The target was a ribonucleoside-diphosphate reductase from the Patescibacteria group: MQNPIELTRRRLPDERKGFIHRFQIEGGHKGYITVGIYEDGTPGELFIVMSKGGSTLSGLMDTIAVSVSMLLQHGVPLKLLVKKFANTRFEPFGQTSNLCIPEATSISDYIFRWLGMKFLSLEELTEIGVLTKCHQCEKVIVGENTSYTCIACLSH

The starting binder was a nanobody, numbered sequentially along its chain: QVQLQESGGGLVQAGGSLRLSCKASGITFSLYMMTWYRQAPGKERELVALIASTGSSATVDSVKGRFTISRDNVQNTVYLEMNNLKPEDTAVYYCNARELLERGEYWGQGTQVTVSS

Predicted structure:
């Protein structure tokens, strides 16, 4: 007889490591993504901080960050979240300050593409059909590990 | 009871320096992202700097190179070092603490910084 399925939360340790990433999307929308990682390098915590405090957009981004963090801590694979939420379309959208993600169809599209590029392998991104085109040359941006470079346009 | 107490504000001449402090009580401080915001009269509250529970930090472009955020998890305090102050830095500065897993968000009362030309 199988036990009922129980969701066990895997909390991040009290001393955390992670990344902070500044982004800007067309229309003056600036913000920061912070990610806390587990000891194995996988993400478990997300914050999204918009430059304007207290706005509707800021509140919605906070809700997304809380939701993603809870999903990750309950074992939902990042690649599933990236597959589901990349390419979503809603305002604000447009050109971005990130050459590896030159256009985004929403802040959510940007966030999940960035998470995918940061934490998923090329094999995983190919499997889920989420790849980024260089806006300048329209070639697919590919890279290794946590960096992506458009060889035709820029090196970073 | 959760409390955030800002201090260190005041009047300073342009080019001067101030150090803001925000002492937290009633939270597990090391788990919180700490953020400084500021609000000038007639303007919207704006982000100045943030420091994640990871220790990673950032400052916005308008204060980059002049302001530094840091935290002391033993003293439960976040700091904002403000150097080369300009009149446009005049505002009430607010400390914010946020932790997603317990859904807590807290604000301090604010501290006035006034930079005279």
């Amino acid at each position: 007889m199988q036990n009922p399925i129980e969701l066990t939360r895997r909390r991040l340790p009290d001393e955390r490591k992670g990344f902070i990433h500044r982004f800007q999307i067309e229309g003056g929308h600036k913000g920061y993504i912070t990610v806390g990682i587990y000891e194995d390098g996988t993400p478990g915590e997300l914050f999204i901080v918009m430059s304007k405090g207290g706005s509707t957009l800021s509140g919605l981004m906070d809700t997304i960050a809380v939701s993603v963090s809870m999903l990750l801590q309950h074992g939902v694979p990042l690649k599933l979240l990236v597959k589901k939420f990349a390419n979503t379309r809603f305002e604000p959208f447009g050109q971005t300050s990130n050459l590896c993600i030159p256009e985004a169809t929403s802040i959510s599209d940007y966030i999940f593409r960035w998470l995918g590029m940061k934490f998923l392998s090329l094999e995983e991104l190919t499997e889920i059909g989420v790849l980024t085109k260089c806006h300048q040359c329209e070639k697919v941006i590919v890279g290794e590990n946590t960096s992506y470079t458009c060889i035709a346009c820029l090196s970073h | 009871q959760v409390q955030l107490q800002e201090s260190g504000g005041g009047l300073v001449q342009a080019g001067g320096s101030l150090r803001l402090s925000c002492k937290a009580s009633g939270i597990t401080f090391s788990l919180y992202m700490m953020t400084w915001y500021r609000q000038a009269p007639g303007k919207e509250r704006e982000l100045v700097a943030l420091i994640a529970s990871t220790g990673s930090s950032a400052t916005v472009d308008s204060v980059k190179g002049r302001f530094t955020i840091s935290r002391d998890n033993v003293q439960n305090t976040v700091y904002l070092e403000m150097n080369n102050l300009k009149p446009e830095d005049t505002a009430v500065y607010y400390c914010n603490a946020r932790e997603l897993l317990e859904r807590g968000e807290y604000w301090g009362q604010g501290t006035q910084v006034t930079v005279s030309s």

The site comprised target strands bearing Ile20, Tyr32, Glu45, Phe47 and Val49, a helical stretch from Asp62 to Gln73, and nearby loops. The binder's CDR2 lay against the strands, CDR3 reached the helix, and framework residues Glu44 and Asp61 formed salt bridges with target Lys52 and Arg22, respectively. All structures and binding outcomes here came from computation, not experiment. Every substitution was made in the binder and judged against the baseline, the best design up to that point.

Round 1 tested Ala58→Ile + Leu100→Phe. Ala58 had touched target Ile20 and Tyr32, and Leu100 target Phe47, Ala65 and Val66. Predicted affinity was far lower, and the baseline stood. The variant could not be placed reliably on the target; crowding by the larger side chains was one possible cause.

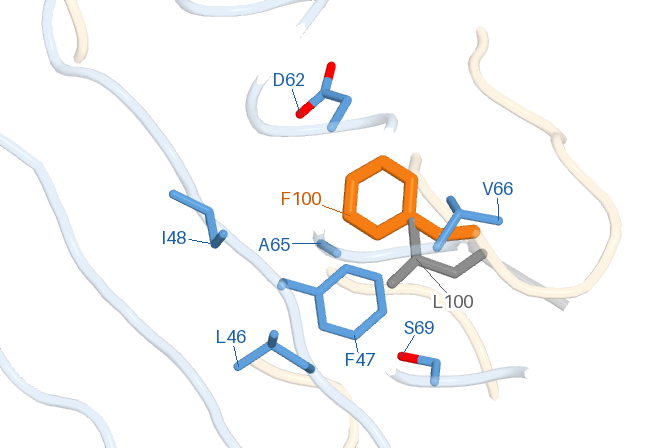
Leu100→Phe near target Phe47, Ala65 and Val66, with the old side chain gray, the new one orange and target residues blue. In every panel, a dashed line is a polar contact in that particular model; the text follows the consensus of the predictions, so the two can differ.

Round 2 introduced Thr54→Ser + Arg98→Lys. Thr54 had rested against target Arg16, Lys17 and Gly18, while Arg98 formed a salt bridge with target Asp62. The modelled interface improved, and this became the baseline. Ser54 lost target Gly18, and binder Leu31 left target Asp14. Lys98 kept the bridge and added packing against target Phe47, a plausible but unisolated source of the gain.

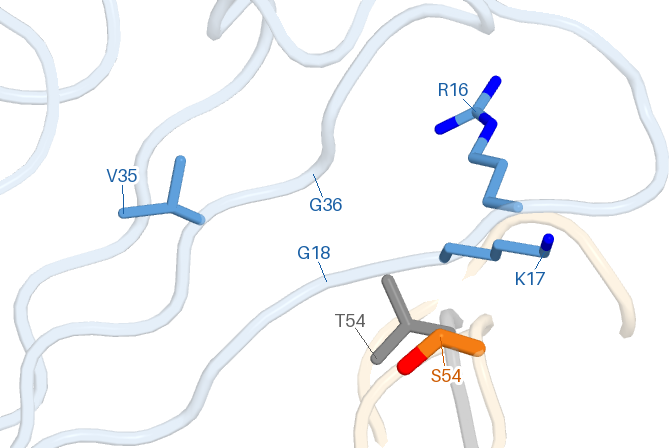
Thr54→Ser beside target Arg16, Lys17 and Gly18.

Round 3 tried Ser54→Arg + Thr59→Met. Ser54 had contacted target Arg16 and Lys17, and Thr59 had made a backbone hydrogen bond to target Tyr32. The variant was predicted to bind far more weakly and was dropped. Met59 preserved that bond, while Arg54 additionally reached target Glu15 and hydrogen-bonded to the Arg16 backbone. Placing positive charge beside basic residues may have outweighed these additions.

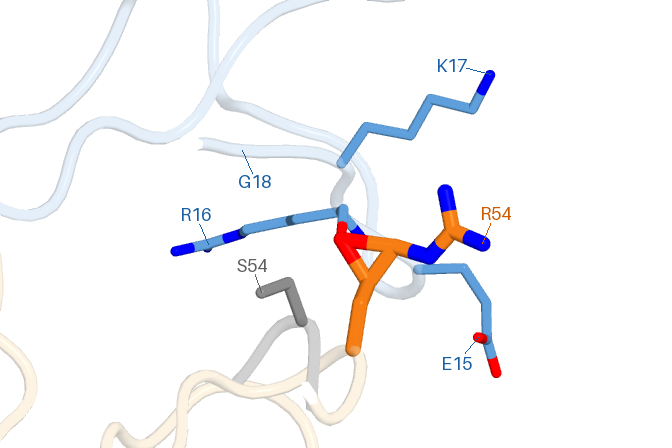
Ser54→Arg with target Glu15, Arg16 and Lys17.

Round 4 made the CDR3 substitution Leu101→Asn, where leucine had touched target Arg9, Ser69 and Met70. Predicted affinity was lower, so leucine stayed. Asn101 left the helix, lying against target Arg9 and Arg11 and hydrogen-bonding to Arg9. That bond perhaps failed to repay the cost of stripping water from the amide.

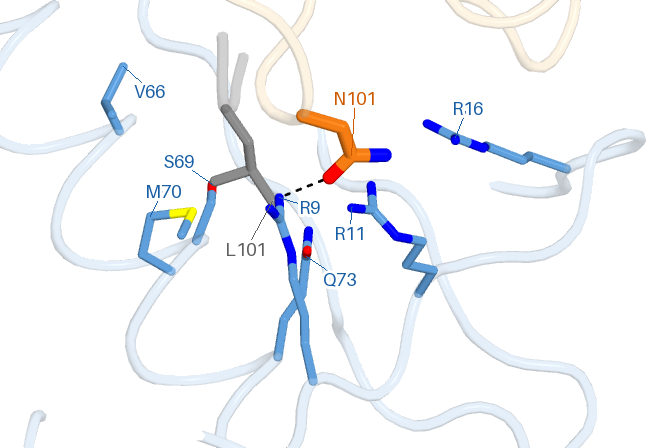
Leu101→Asn among target Arg9, Arg11, Ser69 and Met70.

Round 5 examined Leu100→Phe alone, replacing a side chain that sat against target Phe47 and Val66. The modelled interface deteriorated, leaving the baseline unchanged. The ring retained target Phe47 but exchanged Val66 for Glu45, Ser69 and Gln73, polar neighbours probably ill suited to it. The larger loss in round 1 suggested that Ile58 had also contributed there.

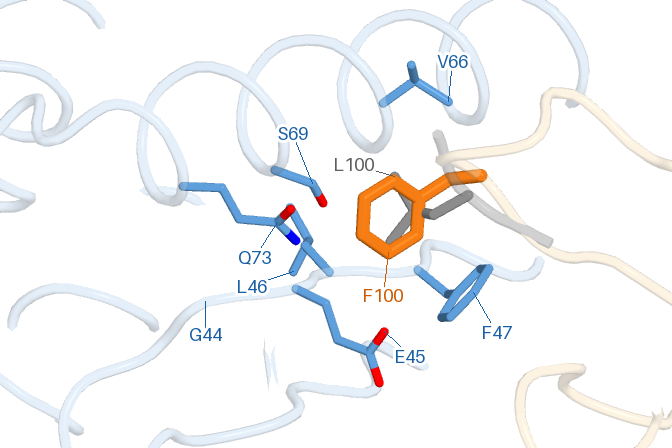
Leu100→Phe with target Glu45, Phe47, Ser69 and Gln73.

Round 6 combined Lys98→Thr + Leu101→Tyr + Glu105→Asp. Lys98 had contacted target Phe47 and Asp62, Leu101 target Arg9, Ser69 and Met70, and Glu105 had lain near the similarly charged Asp62. Binding was predicted to be weaker, and none was kept. Thr98 retained only target Phe47, Tyr101 only target Arg9, and Asp105 had no persistent partner. The missing salt bridge was a likely contributor.

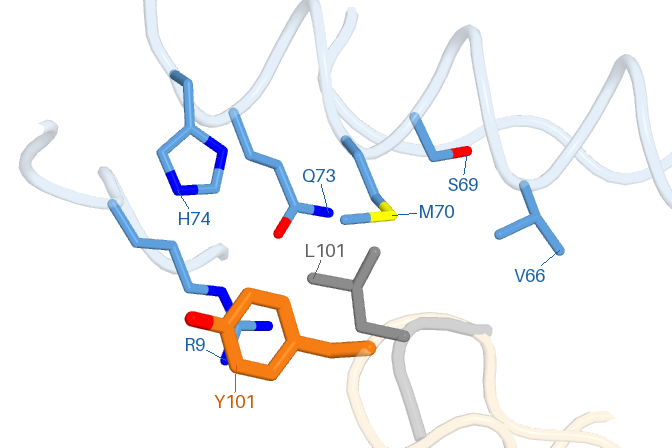
Leu101→Tyr near target Arg9, Ser69 and Met70.

Round 7 altered CDR2 with Ser54→Asp + Ser56→Leu + Ala58→Arg. Ser54 had touched target Arg16 and Lys17, Ser56 target Ile20, and Ala58 target Ile20 and Tyr32. Predicted affinity was much lower, and the baseline remained. No dependable binding geometry emerged, so contacts could not explain the loss.

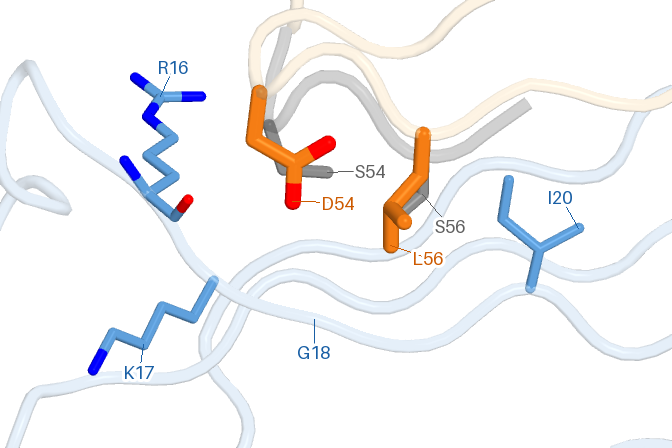
Ser54→Asp + Ser56→Leu beside target Arg16, Lys17, Gly18 and Ile20.

Round 8 tested Ala58→Glu + Lys98→Glu, where alanine had met target Ile20 and Tyr32, and lysine target Phe47 and Asp62. The modelled interface deteriorated sharply, and both were discarded. The glutamates kept these neighbours, but Glu98 now faced target Asp62 with the same charge. Repulsion there, and a carboxylate against the hydrophobic Ile20, could each have been costly.

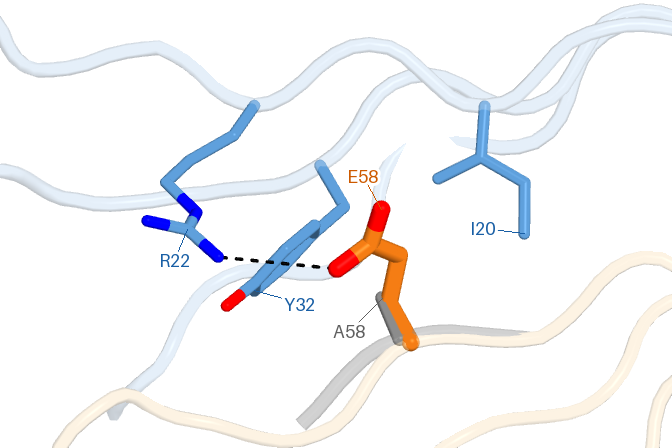
Ala58→Glu with target Ile20, Arg22 and Tyr32.

Round 9 applied Leu100→Ser to the residue contacting target Phe47 and Val66. The variant was predicted to bind more tightly and became the baseline. Ser100 still touched target Phe47 and hydrogen-bonded to target Glu45 and Gln73. Binder Glu99 gained a salt bridge with target Arg9, while binder Tyr37 left target Gly53. A small hydroxyl apparently suited this partly polar spot better than leucine or phenylalanine.

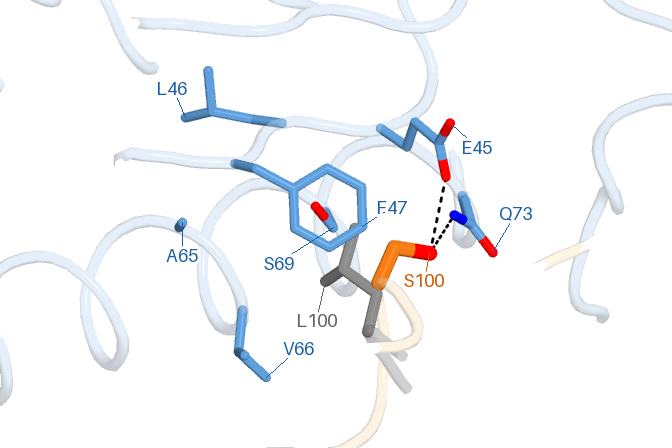
Leu100→Ser among target Glu45, Phe47, Val66 and Gln73.

Round 10 introduced Ser53→Pro + Ser56→Thr + Arg103→Pro. Ser53 had grazed target Arg16 and Glu45, Ser56 had touched target Ile20, and Arg103 had hydrogen-bonded to target Thr63. Predicted affinity was higher, and all three entered the baseline. Pro53 met target Phe47, Thr56 spanned target Gly18, Phe19 and Ile20, and Pro103 only brushed target Val66. Elsewhere, binder Met33 and Ala52 gained target Thr34, while some packing against target Val49 and the bridge to Arg9 disappeared. Broader CDR2 packing may have been responsible, though no substitution was isolated.

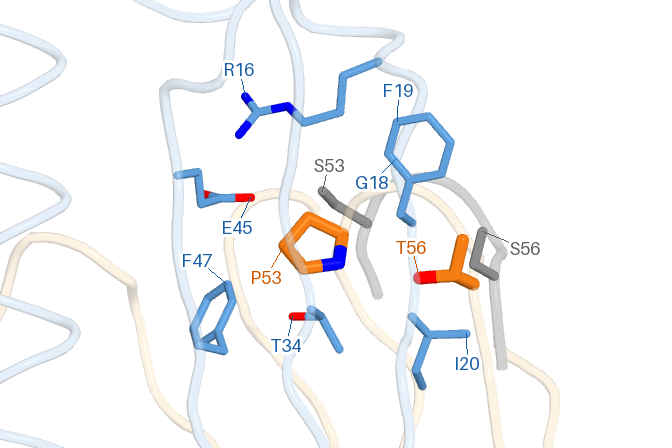
Ser53→Pro + Ser56→Thr with target Gly18, Phe19, Ile20 and Phe47.

Round 11 tried Glu99→Leu at a position in marginal contact with target Phe47 and Val66. Predicted affinity was essentially unchanged, and glutamate stayed. Leucine made the same faint contacts, suggesting that this side chain contributed little.

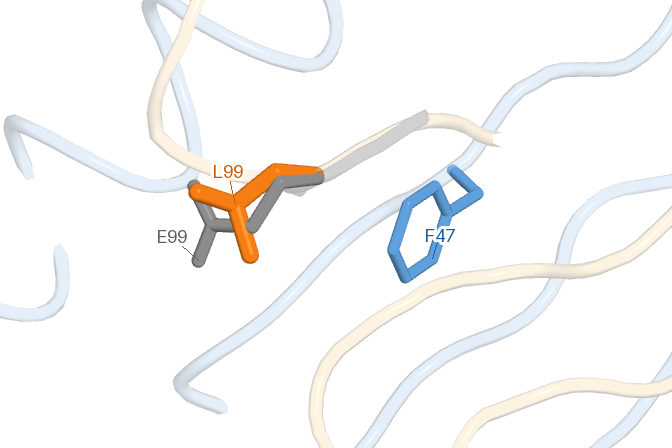
Glu99→Leu near target Phe47.

Round 12 made the reversion Ser54→Thr, where serine had touched target Arg16 and Lys17. The modelled interface was comparable, so the baseline held. Thr54 regained target Gly18 as binder Thr56 lost it, seemingly an even trade. This pointed to Lys98 as the source of the round 2 gain, although the surrounding sequence had since changed.

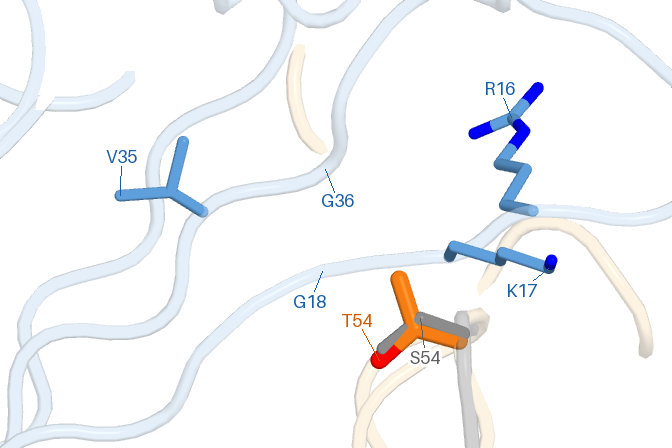
Ser54→Thr beside target Arg16, Lys17 and Gly18.

Round 13 paired Thr56→Ile + Glu99→Asp. Thr56 had covered target Gly18, Phe19 and Ile20, and Glu99 had skimmed target Phe47 and Val66. Binding was predicted to be similar, and neither was adopted. Ile56 kept target Phe19 and Ile20, while Asp99 remained peripheral. Either β-branched residue appeared adequate at position 56.

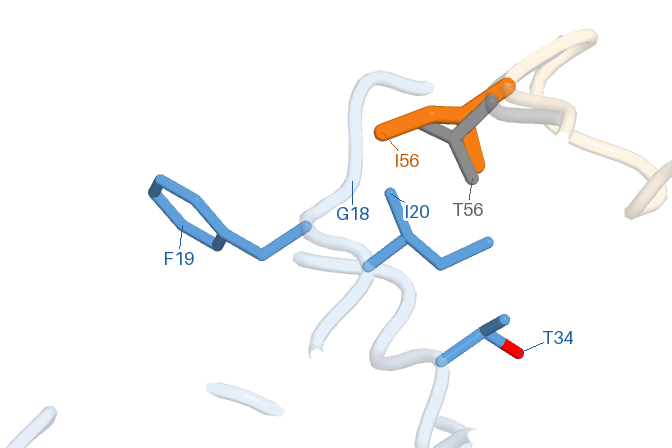
Thr56→Ile with target Gly18, Phe19 and Ile20.

Round 14 tested Ala58→Val + Lys98→Asn. Ala58 had rested on target Tyr32, and Lys98 had paired with target Asp62. Predicted affinity was lower, and the variant was set aside. Val58 added target Ile20, but binder Ala52 and Thr56 lost packing, and Asn98 touched target Phe47 with no salt bridge. Either the lost charge or a displaced CDR2 could have accounted for this.

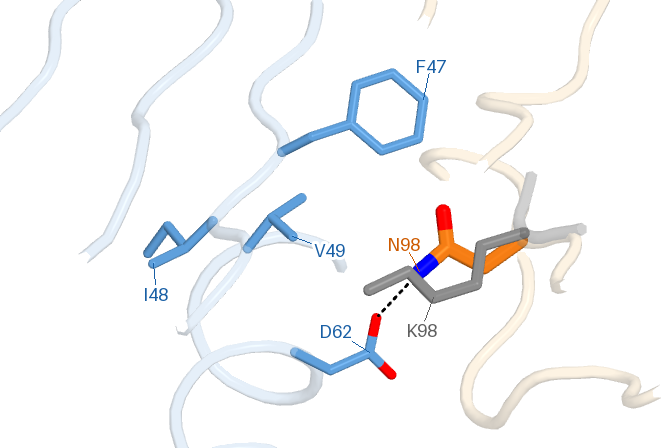
Lys98→Asn near target Phe47 and Asp62.

Round 15 combined Met33→Phe + Thr56→Tyr + Lys98→Asn. Met33, in CDR1, had touched target Thr34 and Phe47, Thr56 target Gly18 through Ile20, and Lys98 target Asp62. The modelled interface deteriorated greatly, and the baseline was retained. The nanobody sat elsewhere, with Phe33 against target Trp114 and Lys118, Tyr56 on a patch including target Met117 and Leu122, and Asn98 lacking a stable partner. The original site may not have accommodated the rings, particularly without the salt bridge.

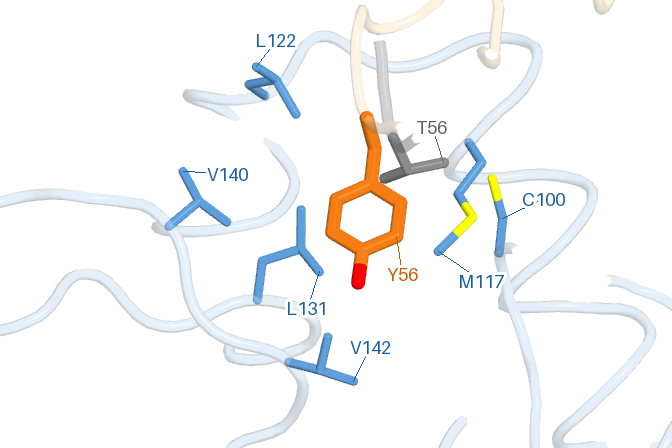
Thr56→Tyr near target Cys100, Met117, Leu122 and Leu131, with the old binder superimposed on the new pose.

Round 16 made Leu101→Gly, removing a side chain that lay against target Arg9, Ser69, Met70 and Gln73. Predicted affinity stayed about level, and leucine was kept. Gly101 scarcely reached the target, but binder Glu102 gained a salt bridge with target Arg9, and binder Pro53 met target Arg16. Either these compensated or leucine's packing mattered less than its extent implied.

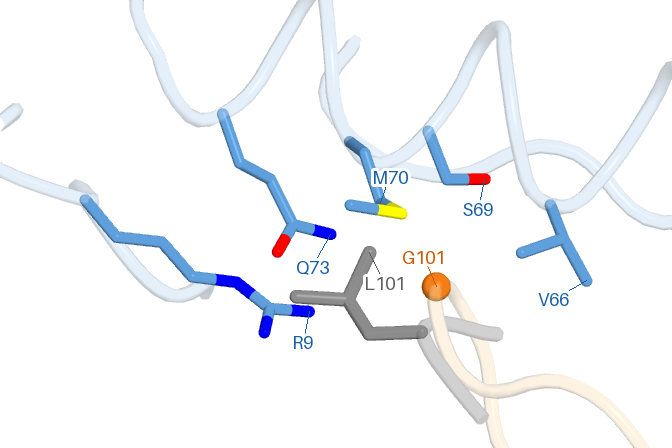
Leu101→Gly among target Arg9, Ser69, Met70 and Gln73.

The best design, from round 10, carried Ser53→Pro + Thr54→Ser + Ser56→Thr + Arg98→Lys + Leu100→Ser + Arg103→Pro. Its interface was modelled with confidence, and it was predicted to bind far more tightly than the starting nanobody.

Its sequence was: QVQLQESGGGLVQAGGSLRLSCKASGITFSLYMMTWYRQAPGKERELVALIAPSGTSATVDSVKGRFTISRDNVQNTVYLEMNNLKPEDTAVYYCNAKESLEPGEYWGQGTQVTVSS

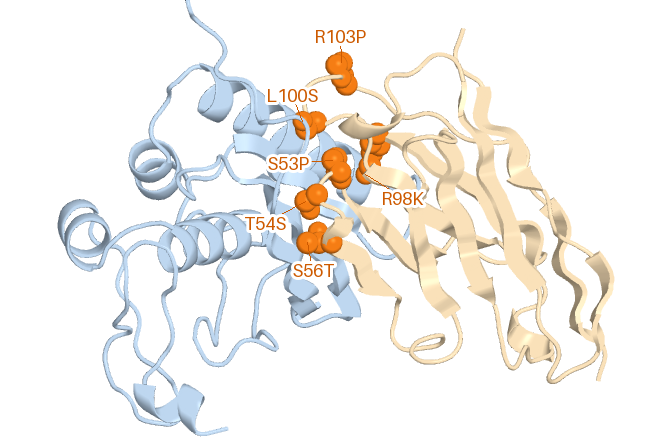
The whole final complex, with the target pale blue, the binder pale orange and side chains differing from the start as orange spheres.

Overall, the predictions favored a positive residue at binder position 98, probably best lysine, facing target Asp62. Every variant lacking that charge fared worse, although each carried other substitutions. The clearest single preference was for small, polar serine at 100, beside target Glu45 and Phe47. Along the target strands, they favored compact binder residues: proline at 53, serine or threonine at 54, threonine or isoleucine at 56, and alanine at 58. Binder Met33, Leu47 and Leu50 supplied hydrophobic packing and Glu44 and Asp61 supplied salt bridges, though none was tested individually. Position 99 was permissive, and 101 accepted leucine or glycine. The predictions argued against phenylalanine at 100 and asparagine at 101 and, on the weaker evidence of combined substitutions, against charge at 54, larger or charged residues at 58, and aromatic rings at 33, 56 and 101.